The target is a putative transcriptional regulator from Eubacteriales.

Target sequence: MMGEREKQYSGLISYQKLFEMMELRKVKKIDLRNKFNISPTIVRRLSNNENVSVDTIMYLCEILACQPGDLMEYIPESDISE

Starting binder sequence: MEIFIEIEGYVLSFAYDPEDNRYYVGFEDPKGNDVYIPFYDEKEAMDKFIEFYKLLLEFLKQQ

Predicted complex (target, then binder):
Amino acid sequence: MMGEREKQYSGLISYQKLFEMMELRKVKKIDLRNKFNISPTIVRRLSNNENVSVDTIMYLCEILACQPGDLMEYIPESDISE
Amino acid sequence: MEIFIEIEGYVLSFAYDPEDNRYYVGFEDPKGNDVYIPFYDEKEAMDKFIEFYKLLLEFLKQQ
């Protein structure tokens, strides 16, 4: 379900910076699930640049000692095409 | 319902995502590489999850 209304944006949020920060902090993707109790669904969404709550972003900032801008980047549609 | 199994650094998962009303079967290797297969039908997803679990156990037995 993409919601009942059409999306009003054409780009996406990339979490590539999140996974780079995880490498710097020695946090593995599996640690998110078994150490920090983040659901498999949320980990999948992060891995696929899908929607997660701000509560999730806040928790990741606490785990990784950083700011939201260190974890995410808005990618306009013009930059996605490769 | 969400199922999460970790064996020898491999992760197998089954989860429903209400955002797109689909069931996801996920597989992740010890390096963190993952793949997810979506299904509309819960039984189909569970059958695939069980299939992957059996294959993973067989693979690990041969290691």

Every structure and every effect on binding described here comes from computation, with none measured in an experiment.

We begin with binder glutamate 2 to aspartate, a substitution predicted to be advantageous. Glu2, in a loop, hydrogen-bonds to target Thr41. The shorter Asp2 only grazes that threonine, which now bonds to the backbone of binder Tyr16. Perhaps withdrawing the side chain lets the backbone settle closer. This variant becomes the reference, the design on which we build and against which we compare.

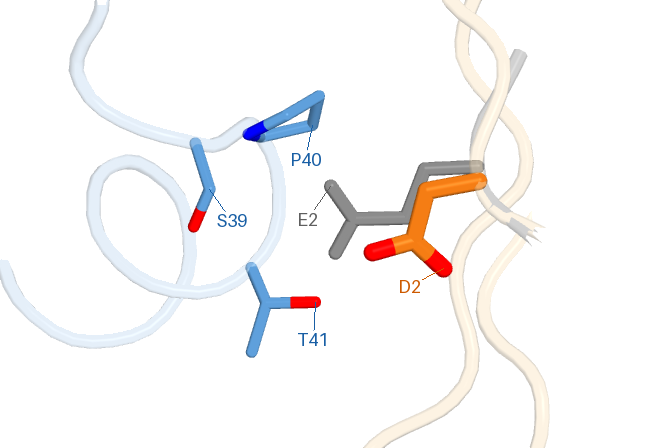
Glutamate 2 to aspartate, with the old side chain in gray, the new in orange, and target Ser39, Pro40 and Thr41 in blue. Each close-up shows one of several predicted models, with close polar atoms joined by dashes; the text follows the consensus of the predictions, so the two can differ.

In the binder's second strand, aspartate 17 to glutamate is predicted to be damaging. Glu17 keeps the salt bridges to target Arg44 and Arg45 but no longer rests against target Thr41, and the Tyr16 backbone bond disappears. Since the charge is unchanged, the extra length is the likely problem.

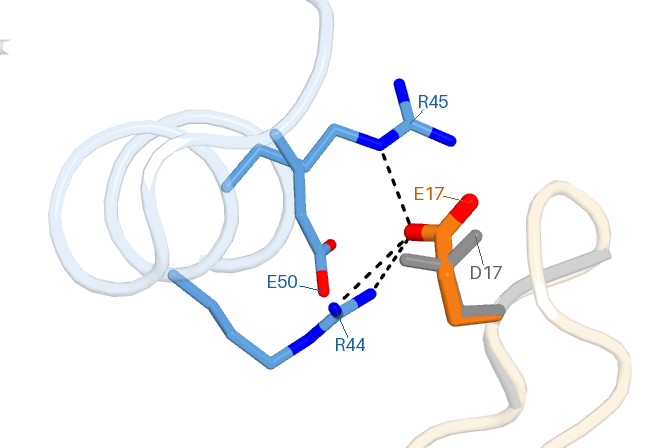
Aspartate 17 to glutamate near target Arg44, Arg45 and Glu50, with the old binder superimposed on the new pose.

On the same strand, valine 11 to glutamine is also predicted to be damaging. Val11 lies against target Ile30 and Arg33; Gln11 stays on the isoleucine and hydrogen-bonds to the arginine. Binder Phe4 and Glu28 lose packing against target Asn34 and Lys29, respectively, which the new bond apparently cannot repay.

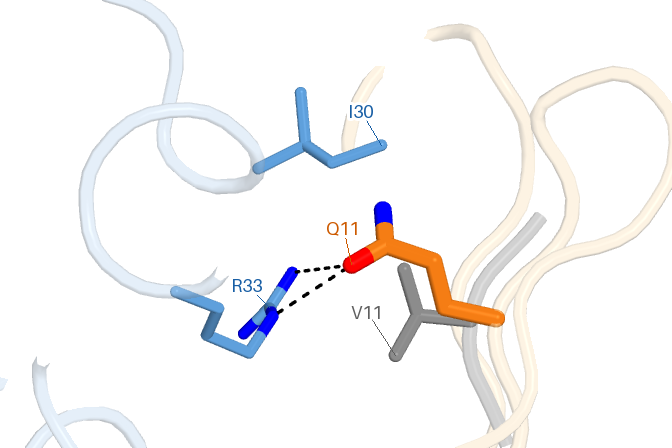
Valine 11 to glutamine, beside target Ile30 and Arg33.

Alanine 15 to isoleucine, further along that strand, is predicted to be advantageous. Alanine scarcely reaches target Pro40 and Thr41, whereas the larger, branched isoleucine nestles against them, plausibly filling spare room. Some packing by binder Phe4 and Val11 is lost, but Ile15 joins Asp2 in the reference.

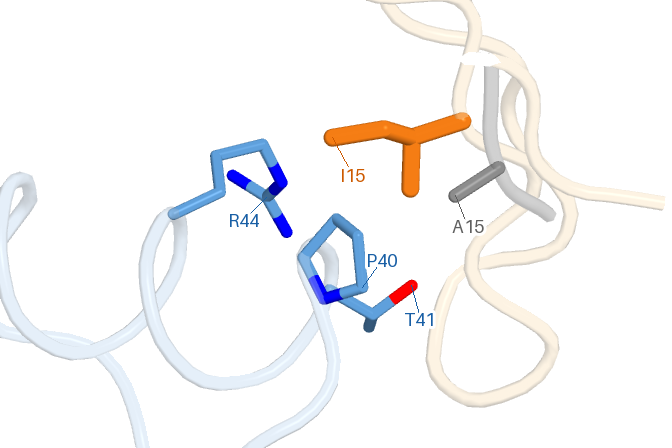
Alanine 15 to isoleucine, with target Pro40, Thr41 and Arg44.

In the fourth strand, tyrosine 36 to leucine is predicted to be severely damaging. The tyrosine lies against target Arg44, while the leucine variant cannot be placed reliably on the target. We have no new contacts to read, though a flat ring generally suits arginine's planar end.

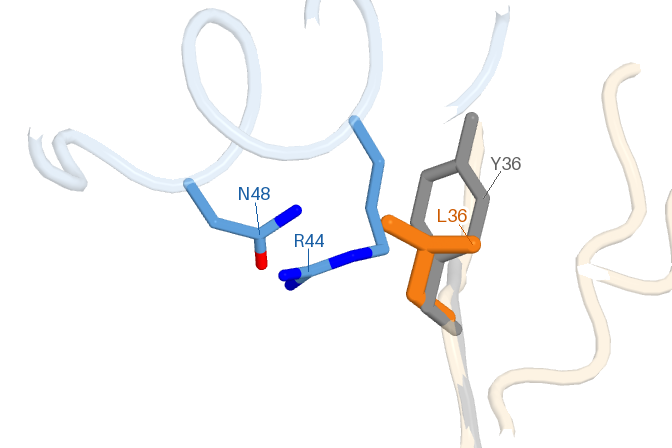
Tyrosine 36 to leucine, overlaid on the reference pose near target Arg44 and Asn48.

For aspartate 17 to tryptophan, the predicted effect is strongly damaging. Asp17 pairs with target Arg44 and Arg45, and with tryptophan no dependable complex emerges. A bulky, neutral ring probably matches neither the space nor the charge here.

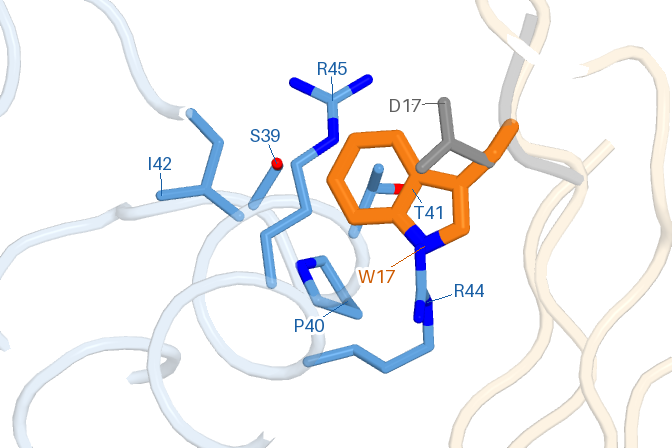
Aspartate 17 to tryptophan, overlaid on the reference pose near target Thr41, Arg44 and Arg45.

Aspartate 17 to glutamine is likewise predicted to be very damaging, and the binder's placement is again uncertain. Glutamine has roughly glutamate's length but cannot form salt bridges with the target's arginines. Together, these substitutions suggest that the position needs both a short side chain and a negative charge, so Asp17 stays.

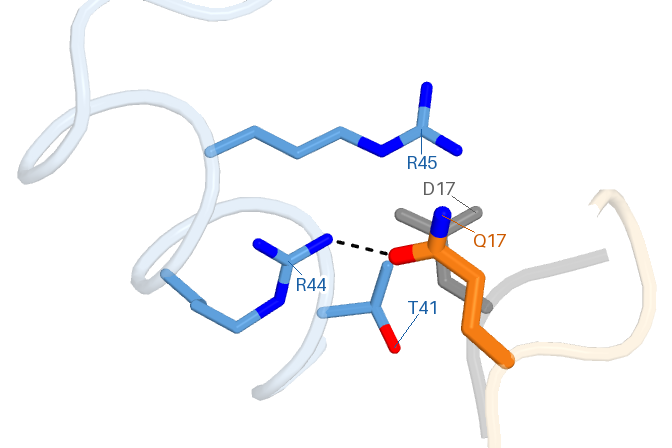
Aspartate 17 to glutamine, with target Thr41, Arg44 and Arg45.

Now take serine 13 to methionine, in the second strand, which is predicted to be advantageous. Serine has no lasting contact, and methionine only brushes target Arg33 and Pro40. Meanwhile binder Ile15 trades target Thr41 for Arg44, binder Asp34 gains packing on target Lys29, and binder Phe4 leaves Pro40. The benefit may therefore be indirect. Met13 enters the reference.

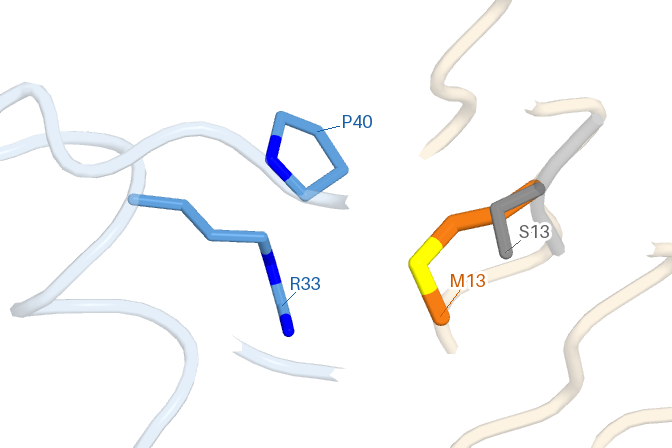
Serine 13 to methionine, near target Arg33 and Pro40.

Tyrosine 36 to glutamate is predicted to be highly damaging. Glu36 still lies along target Arg44 and even adds a salt bridge, but the backbone bonds from binder Tyr16 to target Thr41 and from binder Gly32 to target Lys29 vanish. Taken with the leucine result, this suggests that the ring helps seat the whole sheet.

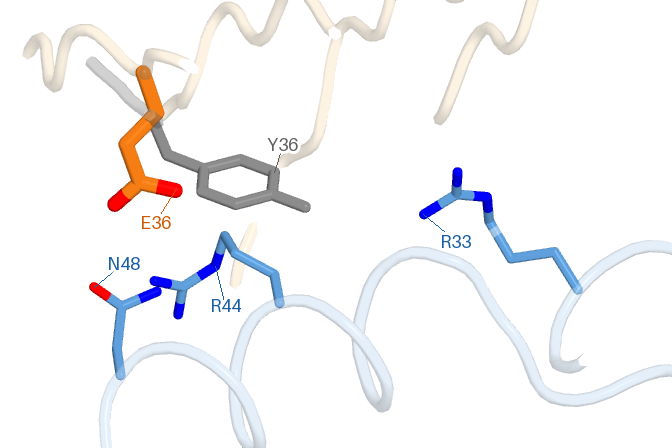
Tyrosine 36 to glutamate, among target Arg33, Arg44 and Asn48.

On the binder's helix, lysine 54 to glutamate is predicted to be tolerated, with essentially no change. Neither side chain makes sustained contact with the target, which probably explains why reversing the charge matters so little. The reference keeps Lys54.

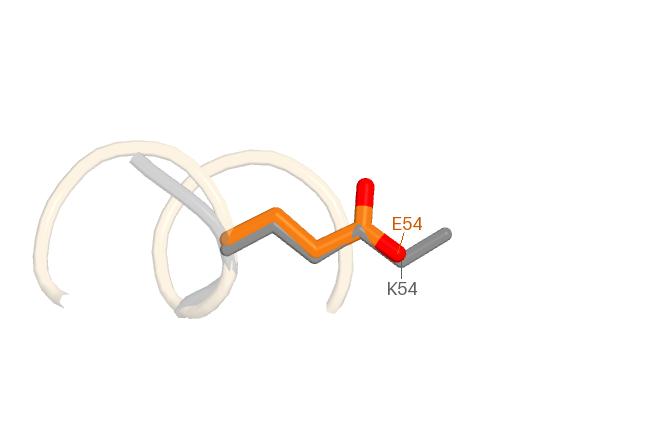
Lysine 54 to glutamate, with no target residue close enough to show.

Back near the start of the chain, aspartate 2 to glutamine is predicted to be tolerated, leaving things about level. Gln2 hydrogen-bonds to target Thr41, which Asp2 hardly reaches. Glutamate made such a bond too, so it seems to bring no net benefit. Asp2 is retained.

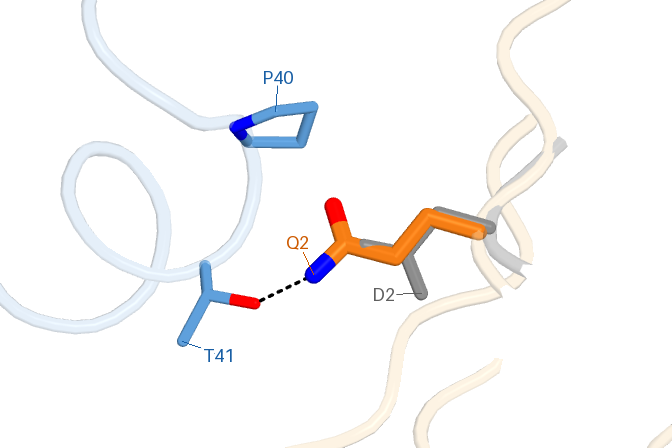
Aspartate 2 to glutamine, beside target Pro40 and Thr41.

In the third strand, tyrosine 24 to glutamate is predicted to be severely damaging. Glu24 preserves the packing against target Arg44 and adds a salt bridge, but it brings negative charge near target Glu50, and the binder's Tyr16 backbone bond is lost. Repulsion and the missing ring may both contribute.

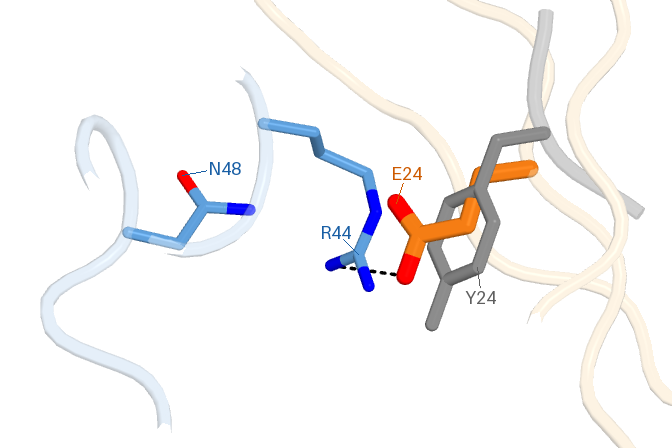
Tyrosine 24 to glutamate, with target Arg44 and Asn48.

Glutamate 28 to aspartate, on that same strand, is predicted to be strongly damaging. Glu28 runs against target Lys29 and forms a salt bridge with target Arg33. The shorter Asp28 keeps the bridge but loses the lysine, hinting that packing is the more valuable job here.

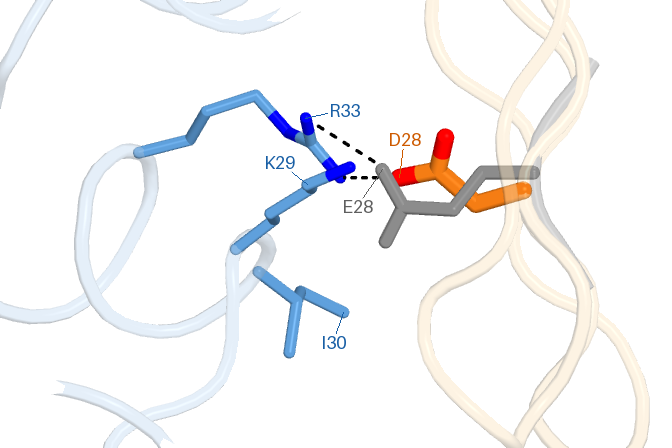
Glutamate 28 to aspartate, near target Lys29, Ile30 and Arg33.

With glutamate 28 to lysine, the prediction is again very damaging, and no trustworthy arrangement of the complex appears. Lysine is long enough to pack as glutamate does, but its positive charge would presumably be repelled by target Lys29 and Arg33.

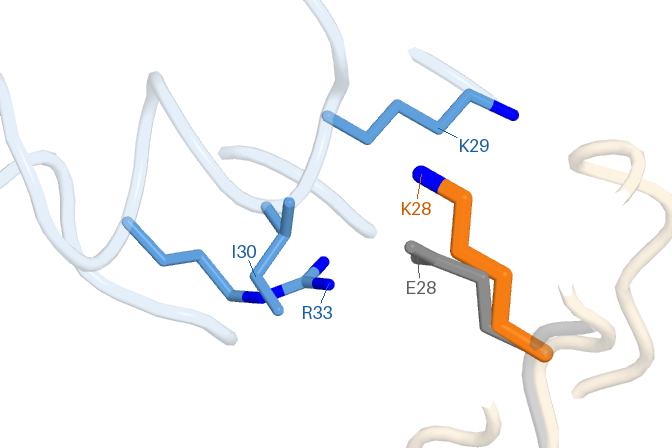
Glutamate 28 to lysine, overlaid on the reference pose beside target Lys29, Ile30 and Arg33.

Methionine 13 to glutamate is predicted to be damaging. Light contact with target Arg33 and Pro40 gives way to a salt bridge with Arg33, and other contacts appear nearby, although binder Asp34 loses its packing on target Lys29. These contacts do not clearly explain the result, and Met13 remains.

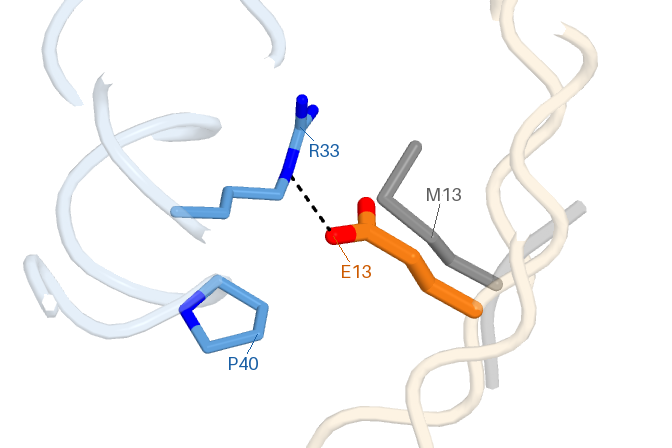
Methionine 13 to glutamate, with target Arg33 and Pro40.

In the fourth strand, aspartate 34 to methionine is predicted to be highly damaging. Asp34 packs and forms a salt bridge with target Lys29, and it hydrogen-bonds to target Ser47. Methionine is poorly equipped for either polar role, which may be why the variant has no reliable docking geometry.

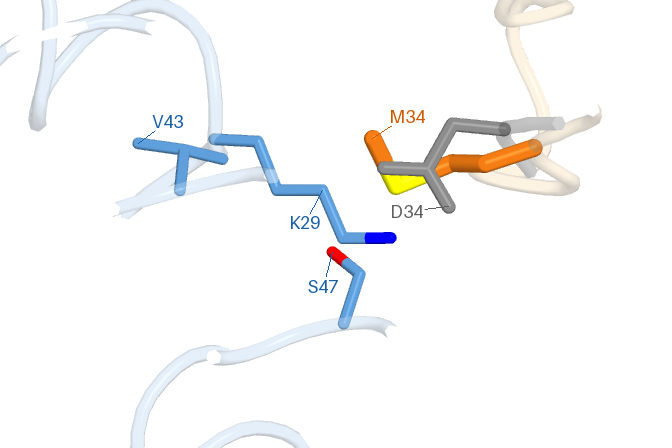
Aspartate 34 to methionine, near target Lys29, Val43 and Ser47.

Aspartate 34 to glutamine is predicted to be severely damaging as well. Gln34 retains the packing on target Lys29 and the hydrogen bond to target Ser47, losing only the salt bridge. That points to the negative charge as the important feature, although glutamine is also longer.

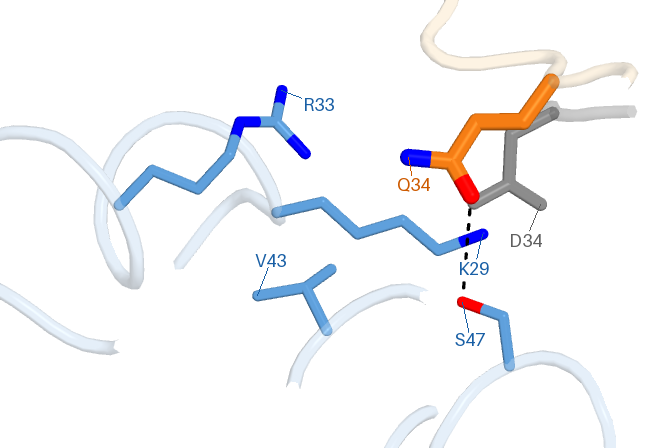
Aspartate 34 to glutamine, among target Lys29, Arg33, Val43 and Ser47.

Changing methionine 13 to tryptophan is predicted to be very damaging. Methionine sits lightly by target Arg33 and Pro40, whereas tryptophan leaves the binding mode unresolved. Its large, rigid ring may not fit where a flexible chain can.

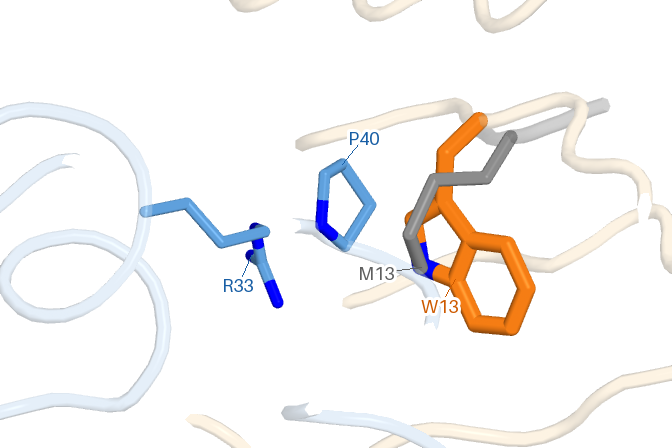
Methionine 13 to tryptophan, beside target Arg33 and Pro40.

Glutamate 28 to methionine is predicted to be advantageous. Met28 gives up the salt bridge to target Arg33 but stays against target Lys29, and binder Phe4 regains target Pro40. Alongside the aspartate and lysine variants, this suggests that the position needs enough reach to pack on Lys29, without a positive charge. Met28 is carried into the reference.

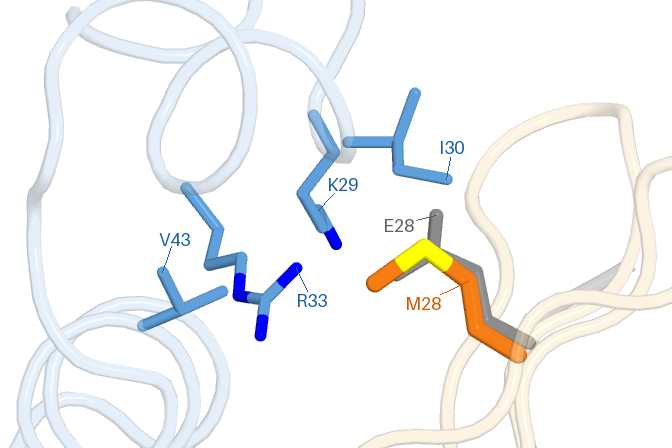
Glutamate 28 to methionine, with target Lys29, Ile30, Arg33 and Val43.

That reference, combining Asp2, Met13, Ile15 and Met28, is the best design of the series. It is predicted to be far better than the starting binder, and its interface is modelled with confidence.

Final binder sequence: MDIFIEIEGYVLMFIYDPEDNRYYVGFMDPKGNDVYIPFYDEKEAMDKFIEFYKLLLEFLKQQ

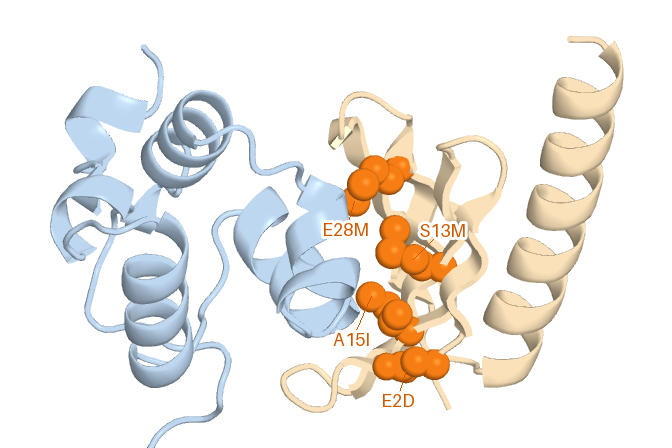
The whole final complex, with the target in pale blue, the binder in pale orange and the substituted side chains as orange spheres.

So what does this target want from a binder? The predictions favor a sheet anchored by short acidic side chains, with binder Asp17 meeting target Arg44 and Arg45, and binder Asp34 meeting target Lys29 and Ser47. They favor aromatic rings at binder positions 24 and 36, against target Arg44, and a fit that preserves the backbone bonds from binder Tyr16 and Gly32 to target Thr41 and Lys29.

Around those anchors, the preference is for moderately sized nonpolar side chains on the binder: Val11 on target Ile30, Ile15 on target Pro40 and Arg44, a flexible Met13 near target Arg33, and Met28 along target Lys29. The predictions argue against lengthening or neutralizing the anchoring aspartates, removing the tyrosine rings, crowding position 13, or making position 28 short or positive. Nor do they reward adding an acid wherever the target offers an arginine: at binder positions 13, 24 and 36, glutamate forms its salt bridge and is still predicted to be damaging.